Mutating an antibody Fv against ComFB

The target was the competence protein ComFB from Bacillales, or possibly one domain of it: MAIRNVMEMIVRDVLLNNKQELKLTCSCDRCLNDIMAHALNHLPPRYIVNSDHQPYVRVMHEADRDGAINILRVVTQAAIVVSANPRCQEHKVLR

The binder began as this pair of antibody variable domains: VH: EVQLVESGGGLVQPGGSLRLSCAASGFTLSKYYMHWVRQAPGKGLEWVAAIYTSQGNTYYADSVKGRFTISADTSKNTAYLQMNSLRAEDTAVYYCSRSLGSPRDPVWGQGTLVTVSS VL: DIQMTQSPSSLSASVGDRVTITCRASQDIAFWLAWYQQKPGKAPKLLIYSGYNLASGVPSRFSGSRSGTDFTLTISSLQPEDFATYYCQQTLTDLETFGQGTKVEIK

A model of the two together, with the target as the first chain:
């Protein structure tokens, strides 16, 4: 039985679709993953048992406009926090 | 038609308590943020508290934290603001609102006056 | 807490004037700012959400813009119905604080 938190996909989509508007200091994989982790830790999880239901759950989520706005708010907060102290810059960005 | 109606305001002594109600009609509270915003006579708007009814998360302005409690009863389609340890500076018209600052058109009630005076 | 500093506190203008009102956030709020209009005895009305977006039914003479933490509401050609008090509000955090307000009066 596969259990999956569909918020991971939703948060990834929100972050990537709004990347330009968020004006990230750094958009490397480490920084994007840090933003996602921060955002996911501030959102309730949404587990499903069967991964074939993910398209249905995404459609139902997109119909909840206040919920969708809240996810973008939390992703924005995460982007601000990570951009203020990026781990790649903290580790003397080598890229 | 979508409406919010506040009630429960009145005159109360400092240190007293009041409970405000915000009755919703024309929509159900689920999946909305419900807010309380107050306006002292002749002054600007001050955000007070919010509840996300879907998850039950609550949020408060520092000026009221520990004294006020926001709640919602979805079976009665009503949000509440329990106000304890009232002070003169809490005197204001209290508005409730659905989805404040949201692309879903926010709905505001007419307001209810709370006067804290000895 | 994020403080919203709004200026001017009041202004006088004539019908047809271009009016600008500014609001500065004390911290980075990205685009999460709303503008409200309030007339005496009425509940506030949302004009702009997320910095730039007109709310439903709001005339196109209203617009919002951002430079860093500075936000501007512009009324391109003031109409008689636009004499009101205007508030900005940050909507990024759970403490959705308002600016102090700007009263727009007829000259």
């Amino acid at each position: 039985m596969a259990i999956r938190n569909v918020m991971e996909m939703i948060v990834r989509d929100v972050l990537l679709n709004n990347k330009q508007e968020l004006k990230l200091t750094c958009s490397c994989d480490r920084c994007l993953n840090d933003i996602m982790a921060h955002a996911l830790n501030h959102l309730p999880p949404r587990y499903i048992v069967n991964s074939d239901h993910q398209p249905y759950v995404r459609v139902m989520h997109e119909a909840d406009r206040d919920g969708a706005i809240n996810i973008l708010r939390v992703v924005t907060q995460a982007a601000i926090v990570v951009s203020a102290n990026p781990r790649c810059q903290e580790h003397k960005v080598l890229r | 038609e979508v409406q919010l109606v506040e009630s429960g305001g009145g005159l109360v002594q400092p240190g007293g308590s009041l409970r405000l109600s915000c009755a919703a009609s024309g929509f159900t509270l689920s999946k909305y943020y419900m807010h309380w915003v107050r306006q002292a006579p002749g002054k600007g708007l001050e955000w007070v508290a919010a509840i996300y009814t879907s998850q039950g998360n609550t949020y408060y302005a520092d000026s009221v934290k520990g004294r006020f409690t926001i709640s919602a009863d979805t079976s009665k389609n009503t949000a509440y603001l329990q106000m304890n340890s009232l002070r003169a500076e809490d005197t204001a018209v209290y508005y409730c609102s659905r989805s404040l600052g949201s692309p879903r058109d926010p709905v505001w009630g007419q307001g209810t006056l709370v006067t804290v005076s000895s | 807490d994020i403080q919203m500093t709004q200026s001017p506190s009041s202004l006088s203008a004539s019908v047809g004037d271009r009016v600008t009102i500014t609001c500065r956030a004390s911290q980075d709020i990205a685009f999460w700012l709303a503008w409200y209009q309030q007339k005496p005895g009425k509940a506030p009305k949302l004009l702009i959400y997320s910095g730039y977006n007109l709310a439903s039914g709001v005339p196109s003479r209203f617009s919002g813009s951002r430079s860093g933490t500075d936000f501007t509401l512009t009324i391109s050609s003031l109409q008689p119905e636009d004499f009101a008090t205007y508030y900005c509000q940050q909507t990024l955090t759970d403490l959705e604080t308002f600016g102090q307000g700007t009263k727009v009066e007829i000259k």

The site was a mostly helical surface, where the target's hydrophobic I69, L72 and I80 lay among charged residues such as R65, D66 and R73. At the start, the heavy chain covered the stretch from D64 to N70. The light chain rested W32 on I69, L72, R73 and T76, and formed salt bridges to R73 through D94 and E96.

Numbering runs sequentially along each chain. All structures and outcomes here were computed, and none was measured. Each mutant was built on, and compared with, the best design so far, which we'll call the template.

Here's what heavy-chain Y32P with light-chain I29V and F31Y did: predicted affinity fell sharply. No reliable pose emerged, so the new contacts are unknown. Light-chain F31 had lain against the target's E21 and L72, while the other two residues only grazed the target. Proline might have distorted the heavy-chain loop, but we can't single out a cause.

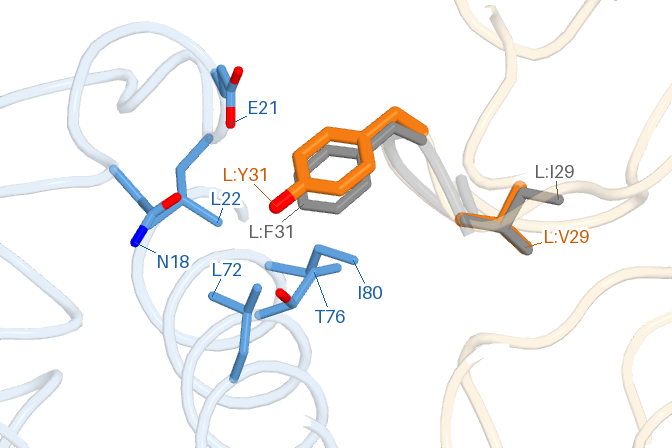
Light-chain F31Y and I29V are shown near the target's E21, L72 and I80, with old side chains gray, new ones orange and target residues blue. Throughout, dashed lines are the polar contacts of just the one model drawn; the description keeps to bonds found in a majority of the models.

Once heavy-chain K31H, Q55L and S99Y were introduced, the modelled interaction weakened. Heavy-chain L55 settled against the target's P44, but H31 kept little of the lysine's contact with D64. At position 99, a hydrogen bond to the target's D66 gave way to packing, and heavy-chain Y33 lost its backbone bond to D66 too. Leaving that carboxylate with fewer polar partners may have been costly.

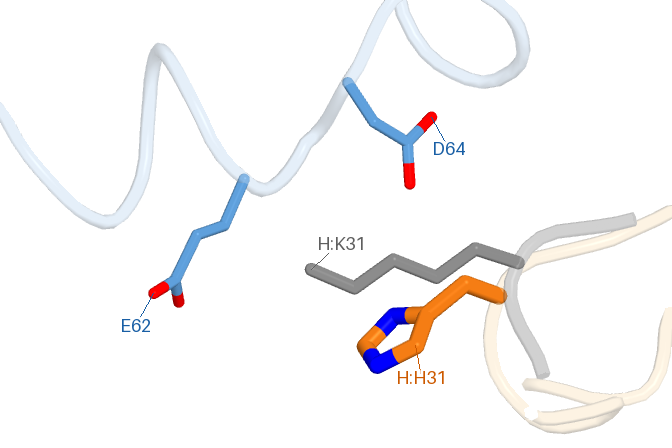
Heavy-chain K31H is shown with the target's E62 and D64.

The mutant with heavy-chain Y33R and D105E was predicted to bind more strongly, and it became the template. The contacts don't readily explain why. Heavy-chain R33 kept the backbone bond to the target's D66, but lost the tyrosine's contacts with N70 and sat near the like-charged R73. Heavy-chain E105 just reached the target's R65. Each new side chain did lie near an opposite charge, which may have helped.

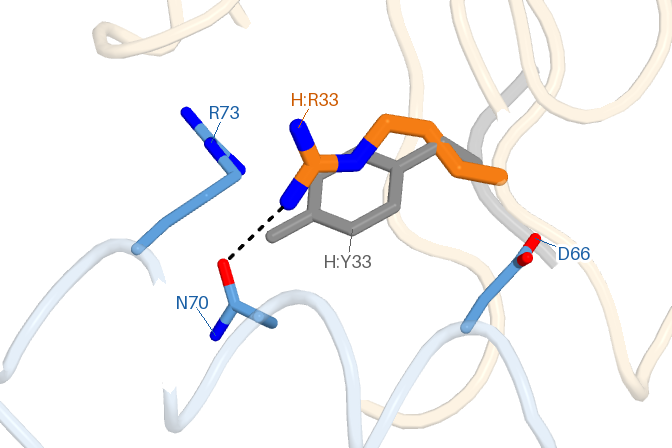
Heavy-chain Y33R is shown with the target's D66, N70 and R73.

Heavy-chain K31L, Y52S and G101I together left predicted affinity about unchanged, so the template stayed. L31 made backbone bonds with the target's R65 and D66, S52 hydrogen-bonded to D66, and I101 brushed I69. Heavy-chain R33 exchanged its backbone bond to D66 for a salt bridge. Meanwhile, light-chain T93 and D94 lost their hold on the target's R73, so gains and losses may have cancelled.

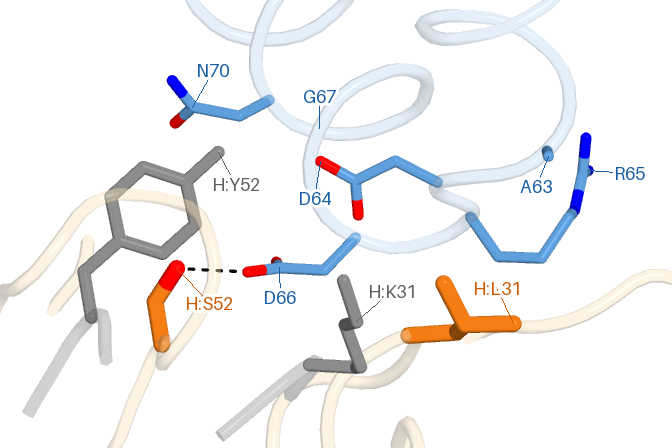
Heavy-chain K31L and Y52S are shown with the target's D64, R65, D66 and N70.

Once light-chain L92V was in place, computed binding weakened. Leucine had packed against the target's T76 and Q77. Valine kept the T76 contact and a backbone bond to Q77, but lost the Q77 packing and a backbone bond to R73. The shorter side chain probably fitted this surface less well.

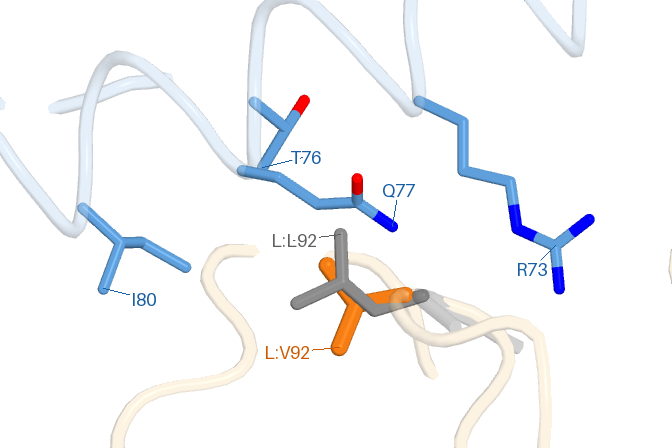
Light-chain L92V is shown with the target's R73, T76, Q77 and I80.

For heavy-chain R104K, predicted binding was on par with the template's, and the mutation was not kept. Arginine had leaned on the target's R65 despite their shared charge. Lysine hardly reached it, while heavy-chain K31 and Y32 picked up hydrogen bonds to R65, perhaps making up the difference.

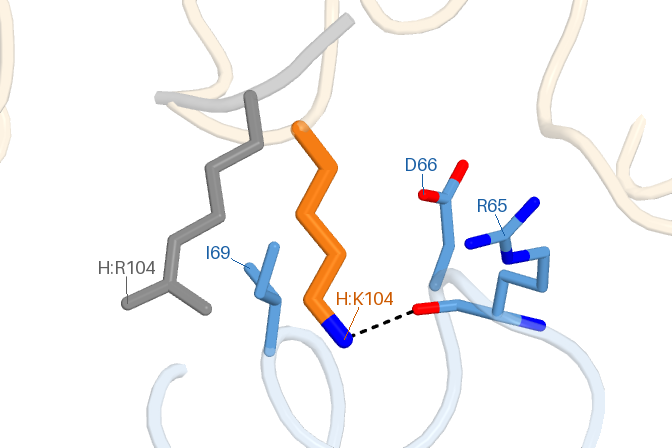
Heavy-chain R104K is shown with the target's R65, D66 and I69.

Here's what heavy-chain K31R did: it left predicted affinity much as it was. Arginine lay against the target's D64, which lysine had only skimmed in this template. The charge was conserved and the closer contact apparently added little, so lysine stayed.

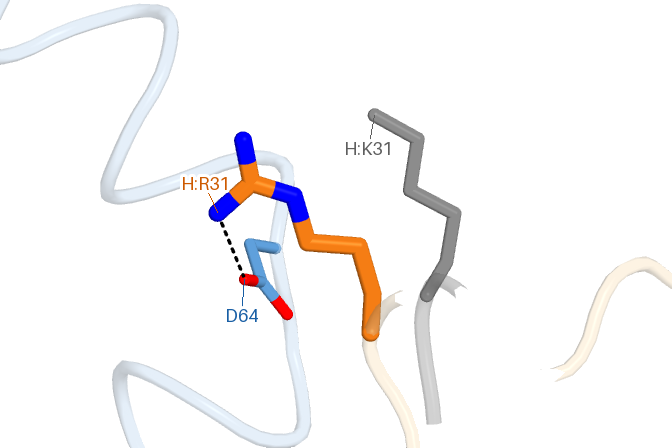
Heavy-chain K31R is shown with the target's D64.

Once heavy-chain T53L, G101I and S102D were introduced, the modelled interaction strengthened, and all three were carried forward. Where glycine had made no lasting contact, I101 packed against the target's D66, I69, N70 and R73 and made a backbone bond to D66. L53 stayed clear of the target, and D102 only grazed I69. Heavy-chain L100 also settled onto D66 and I69, and R33 swapped its backbone bond to D66 for a salt bridge, although light-chain T91 and L92 lost backbone bonds to R73.

Filling space around the target's I69 with hydrophobic side chains is a plausible explanation. But G101I had already appeared in a mutant that gained nothing, so its value may depend on the accompanying mutations.

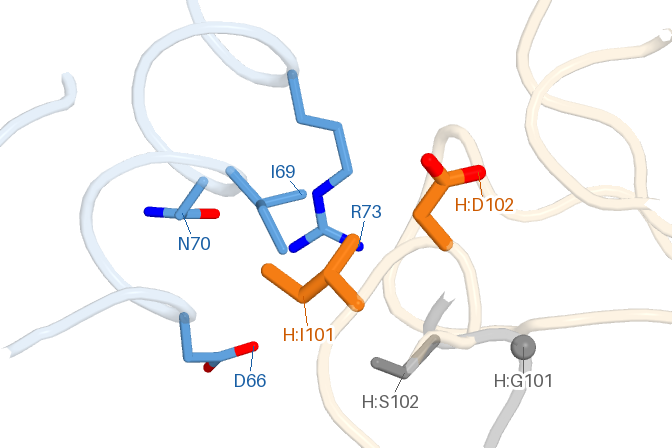
Heavy-chain G101I and S102D are shown with the target's D66, I69, N70 and R73, with the old binder laid onto the new pose.

The heavy-chain P103K mutant was predicted to bind more strongly, and it became the template. Neither the proline in the previous template nor the lysine made steady contact with the target. Heavy-chain D102 now packed against the target's I69 as R104 left it, and light-chain Y52 lost a hydrogen bond to E21. The effect was probably indirect, perhaps because removing proline let the loop settle differently.

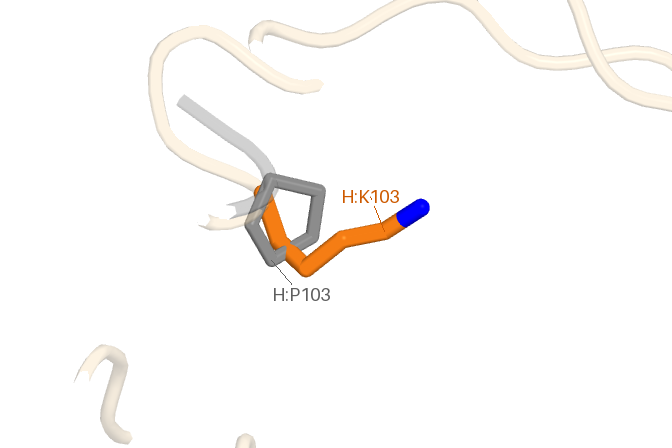
Heavy-chain P103K is shown, with no target residue close enough to be drawn.

Heavy-chain L100F with light-chain D28F and I29D lowered predicted affinity greatly, and the complex could not be modelled with confidence. Heavy-chain L100 had rested on the target's D66 and I69, and light-chain D28 on I80, which I29 also brushed. Bulky rings may have crowded those contacts, or aspartate at 29 may have unsettled its loop.

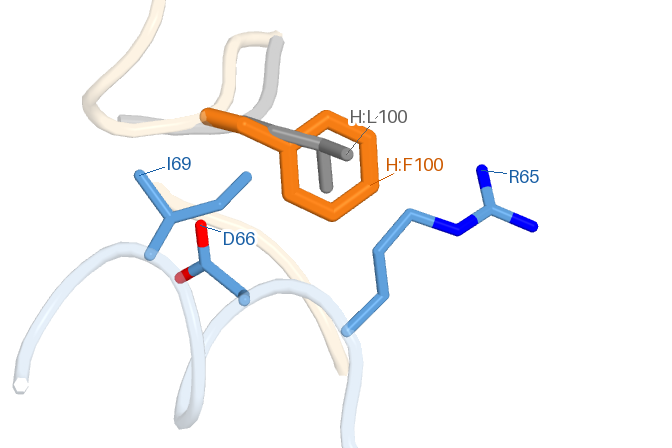
Heavy-chain L100F is shown with the target's R65, D66 and I69, with the mutant laid onto the template's pose.

Once light-chain L92H was introduced, predicted binding weakened drastically. Again there was no trustworthy pose, but here a single mutation was responsible. Taken with valine, the polar histidine ring suggests that the surface at the target's T76 and Q77 favors leucine's particular shape and hydrophobicity.

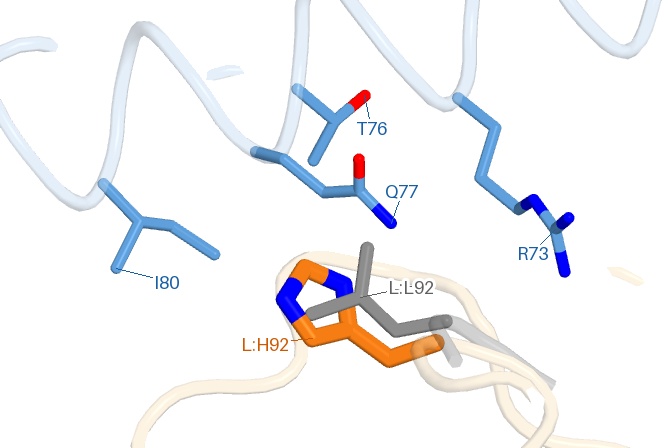
Light-chain L92H is shown with the target's R73, T76, Q77 and I80, with the mutant laid onto the template's pose.

With light-chain W32F, N53K and T91S, computed binding was level with the template's, and none was kept. F32 still covered the target's L72, R73 and T76, but lost the I69 contact and, lacking tryptophan's ring NH, the hydrogen bond to T76. K53 made no steady contact, and S91, like threonine, scarcely reached R73. Light-chain Y52 regained its bond to the target's E21, which may have compensated.

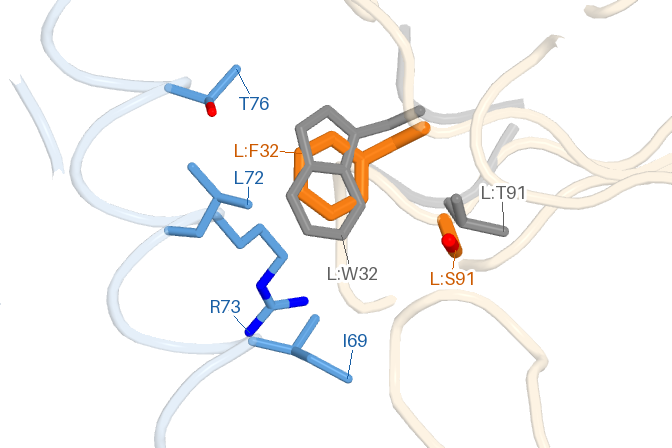
Light-chain W32F and T91S are shown with the target's I69, L72, R73 and T76.

Here's what heavy-chain Y52S with light-chain W32F did: it lowered predicted affinity. Light-chain F32 gave up the same contacts as before. Heavy-chain S52 bonded to the target's D66, and K31 gained backbone bonds to R65 and D66, but L100 and I101 came away from D66. Both mutations had been tolerated in other combinations, so the loss may reflect this pairing or the disturbed heavy-chain loop.

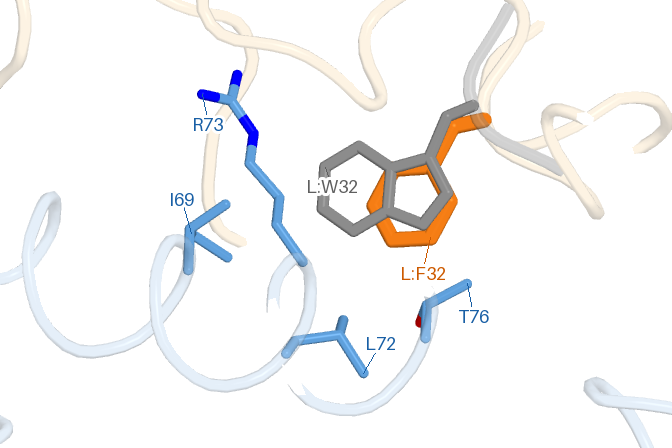
Light-chain W32F is shown with the target's I69, L72, R73 and T76.

Once heavy-chain N57D and light-chain T91S were introduced, the modelled interaction persisted essentially unaltered, as did the template. Heavy-chain position 57 had no steady partner with either residue, and light-chain position 91 stayed at the fringe of the target's R73.

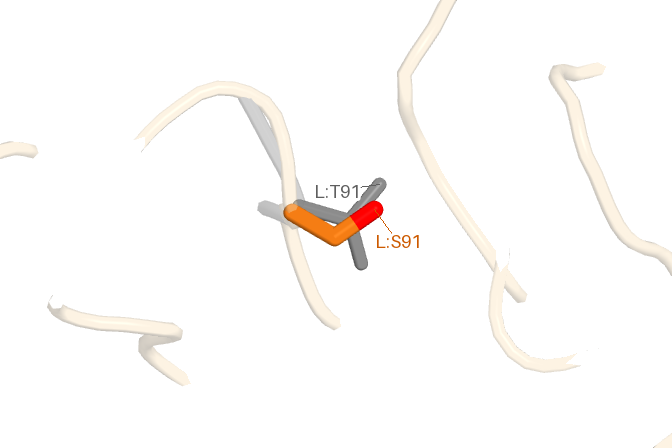
Light-chain T91S is shown, with no target residue close enough to be drawn.

For light-chain T91S alone, predicted binding again matched the template's, and threonine stayed. Both side chains hardly met the target's R73, so the methyl group seems to have mattered little.

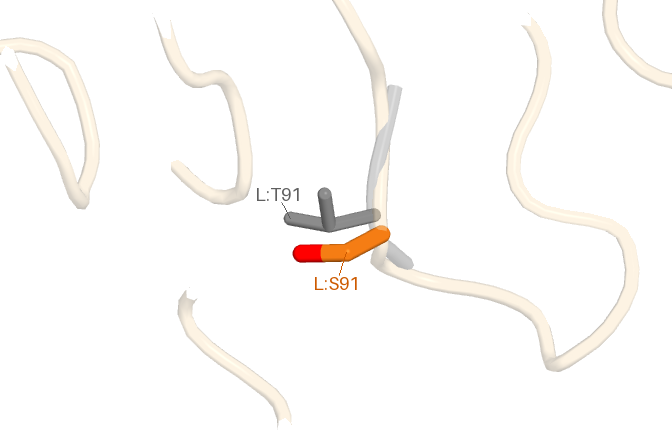
Light-chain T91S is shown as a single mutation, with no target residue near enough to draw.

Heavy-chain K31L on its own kept predicted affinity about the same and was not adopted. Lysine had no steady contact in this template, and leucine only skimmed the target's R65, suggesting that the charge here contributed little.

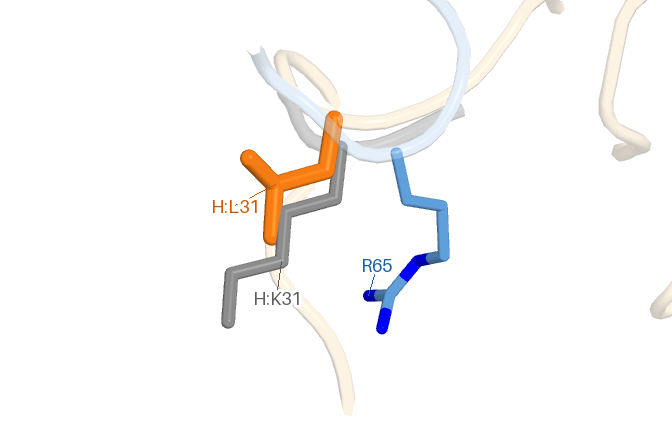
Heavy-chain K31L is shown with the target's R65.

The best design therefore carried heavy-chain Y33R, T53L, G101I, S102D, P103K and D105E, with the light chain unchanged. It had a confidently modelled interface and was predicted to bind far better than the starting design: VH: EVQLVESGGGLVQPGGSLRLSCAASGFTLSKYRMHWVRQAPGKGLEWVAAIYLSQGNTYYADSVKGRFTISADTSKNTAYLQMNSLRAEDTAVYYCSRSLIDKREPVWGQGTLVTVSS VL: DIQMTQSPSSLSASVGDRVTITCRASQDIAFWLAWYQQKPGKAPKLLIYSGYNLASGVPSRFSGSRSGTDFTLTISSLQPEDFATYYCQQTLTDLETFGQGTKVEIK

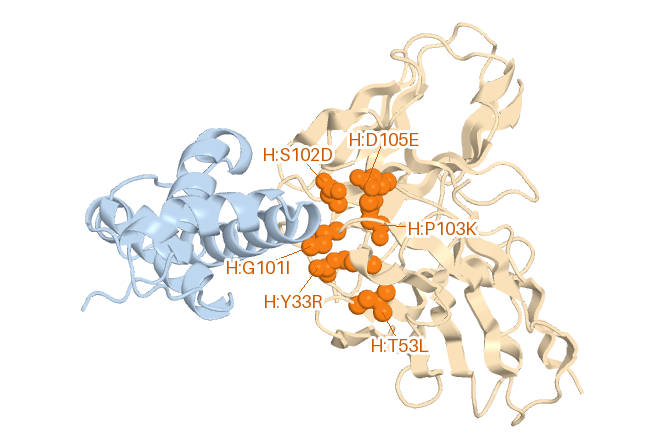
The final complex is shown with the target pale blue, the binder pale orange and the side chains that differ from the start as orange spheres.

So what does this target want? The predictions favor hydrophobic cover around its I69, supplied by heavy-chain L100 and I101, with lysine preferred to proline at nearby 103. The best model also paired opposite charges: heavy-chain R33 with the target's D66, heavy-chain E105 with R65, and light-chain D94 with R73, though none of these pairs was tested alone. On the light chain, it kept aromatic F31 and W32 over the target's L72, and L92 against T76 and Q77.

The predictions argue most clearly against valine or histidine at light-chain 92. They also suggest caution with combinations that pull the heavy-chain loop off the target's D66 or alter light-chain 28 to 31. The single mutations tried at heavy-chain 31 and 104 and light-chain 91 made little predicted difference.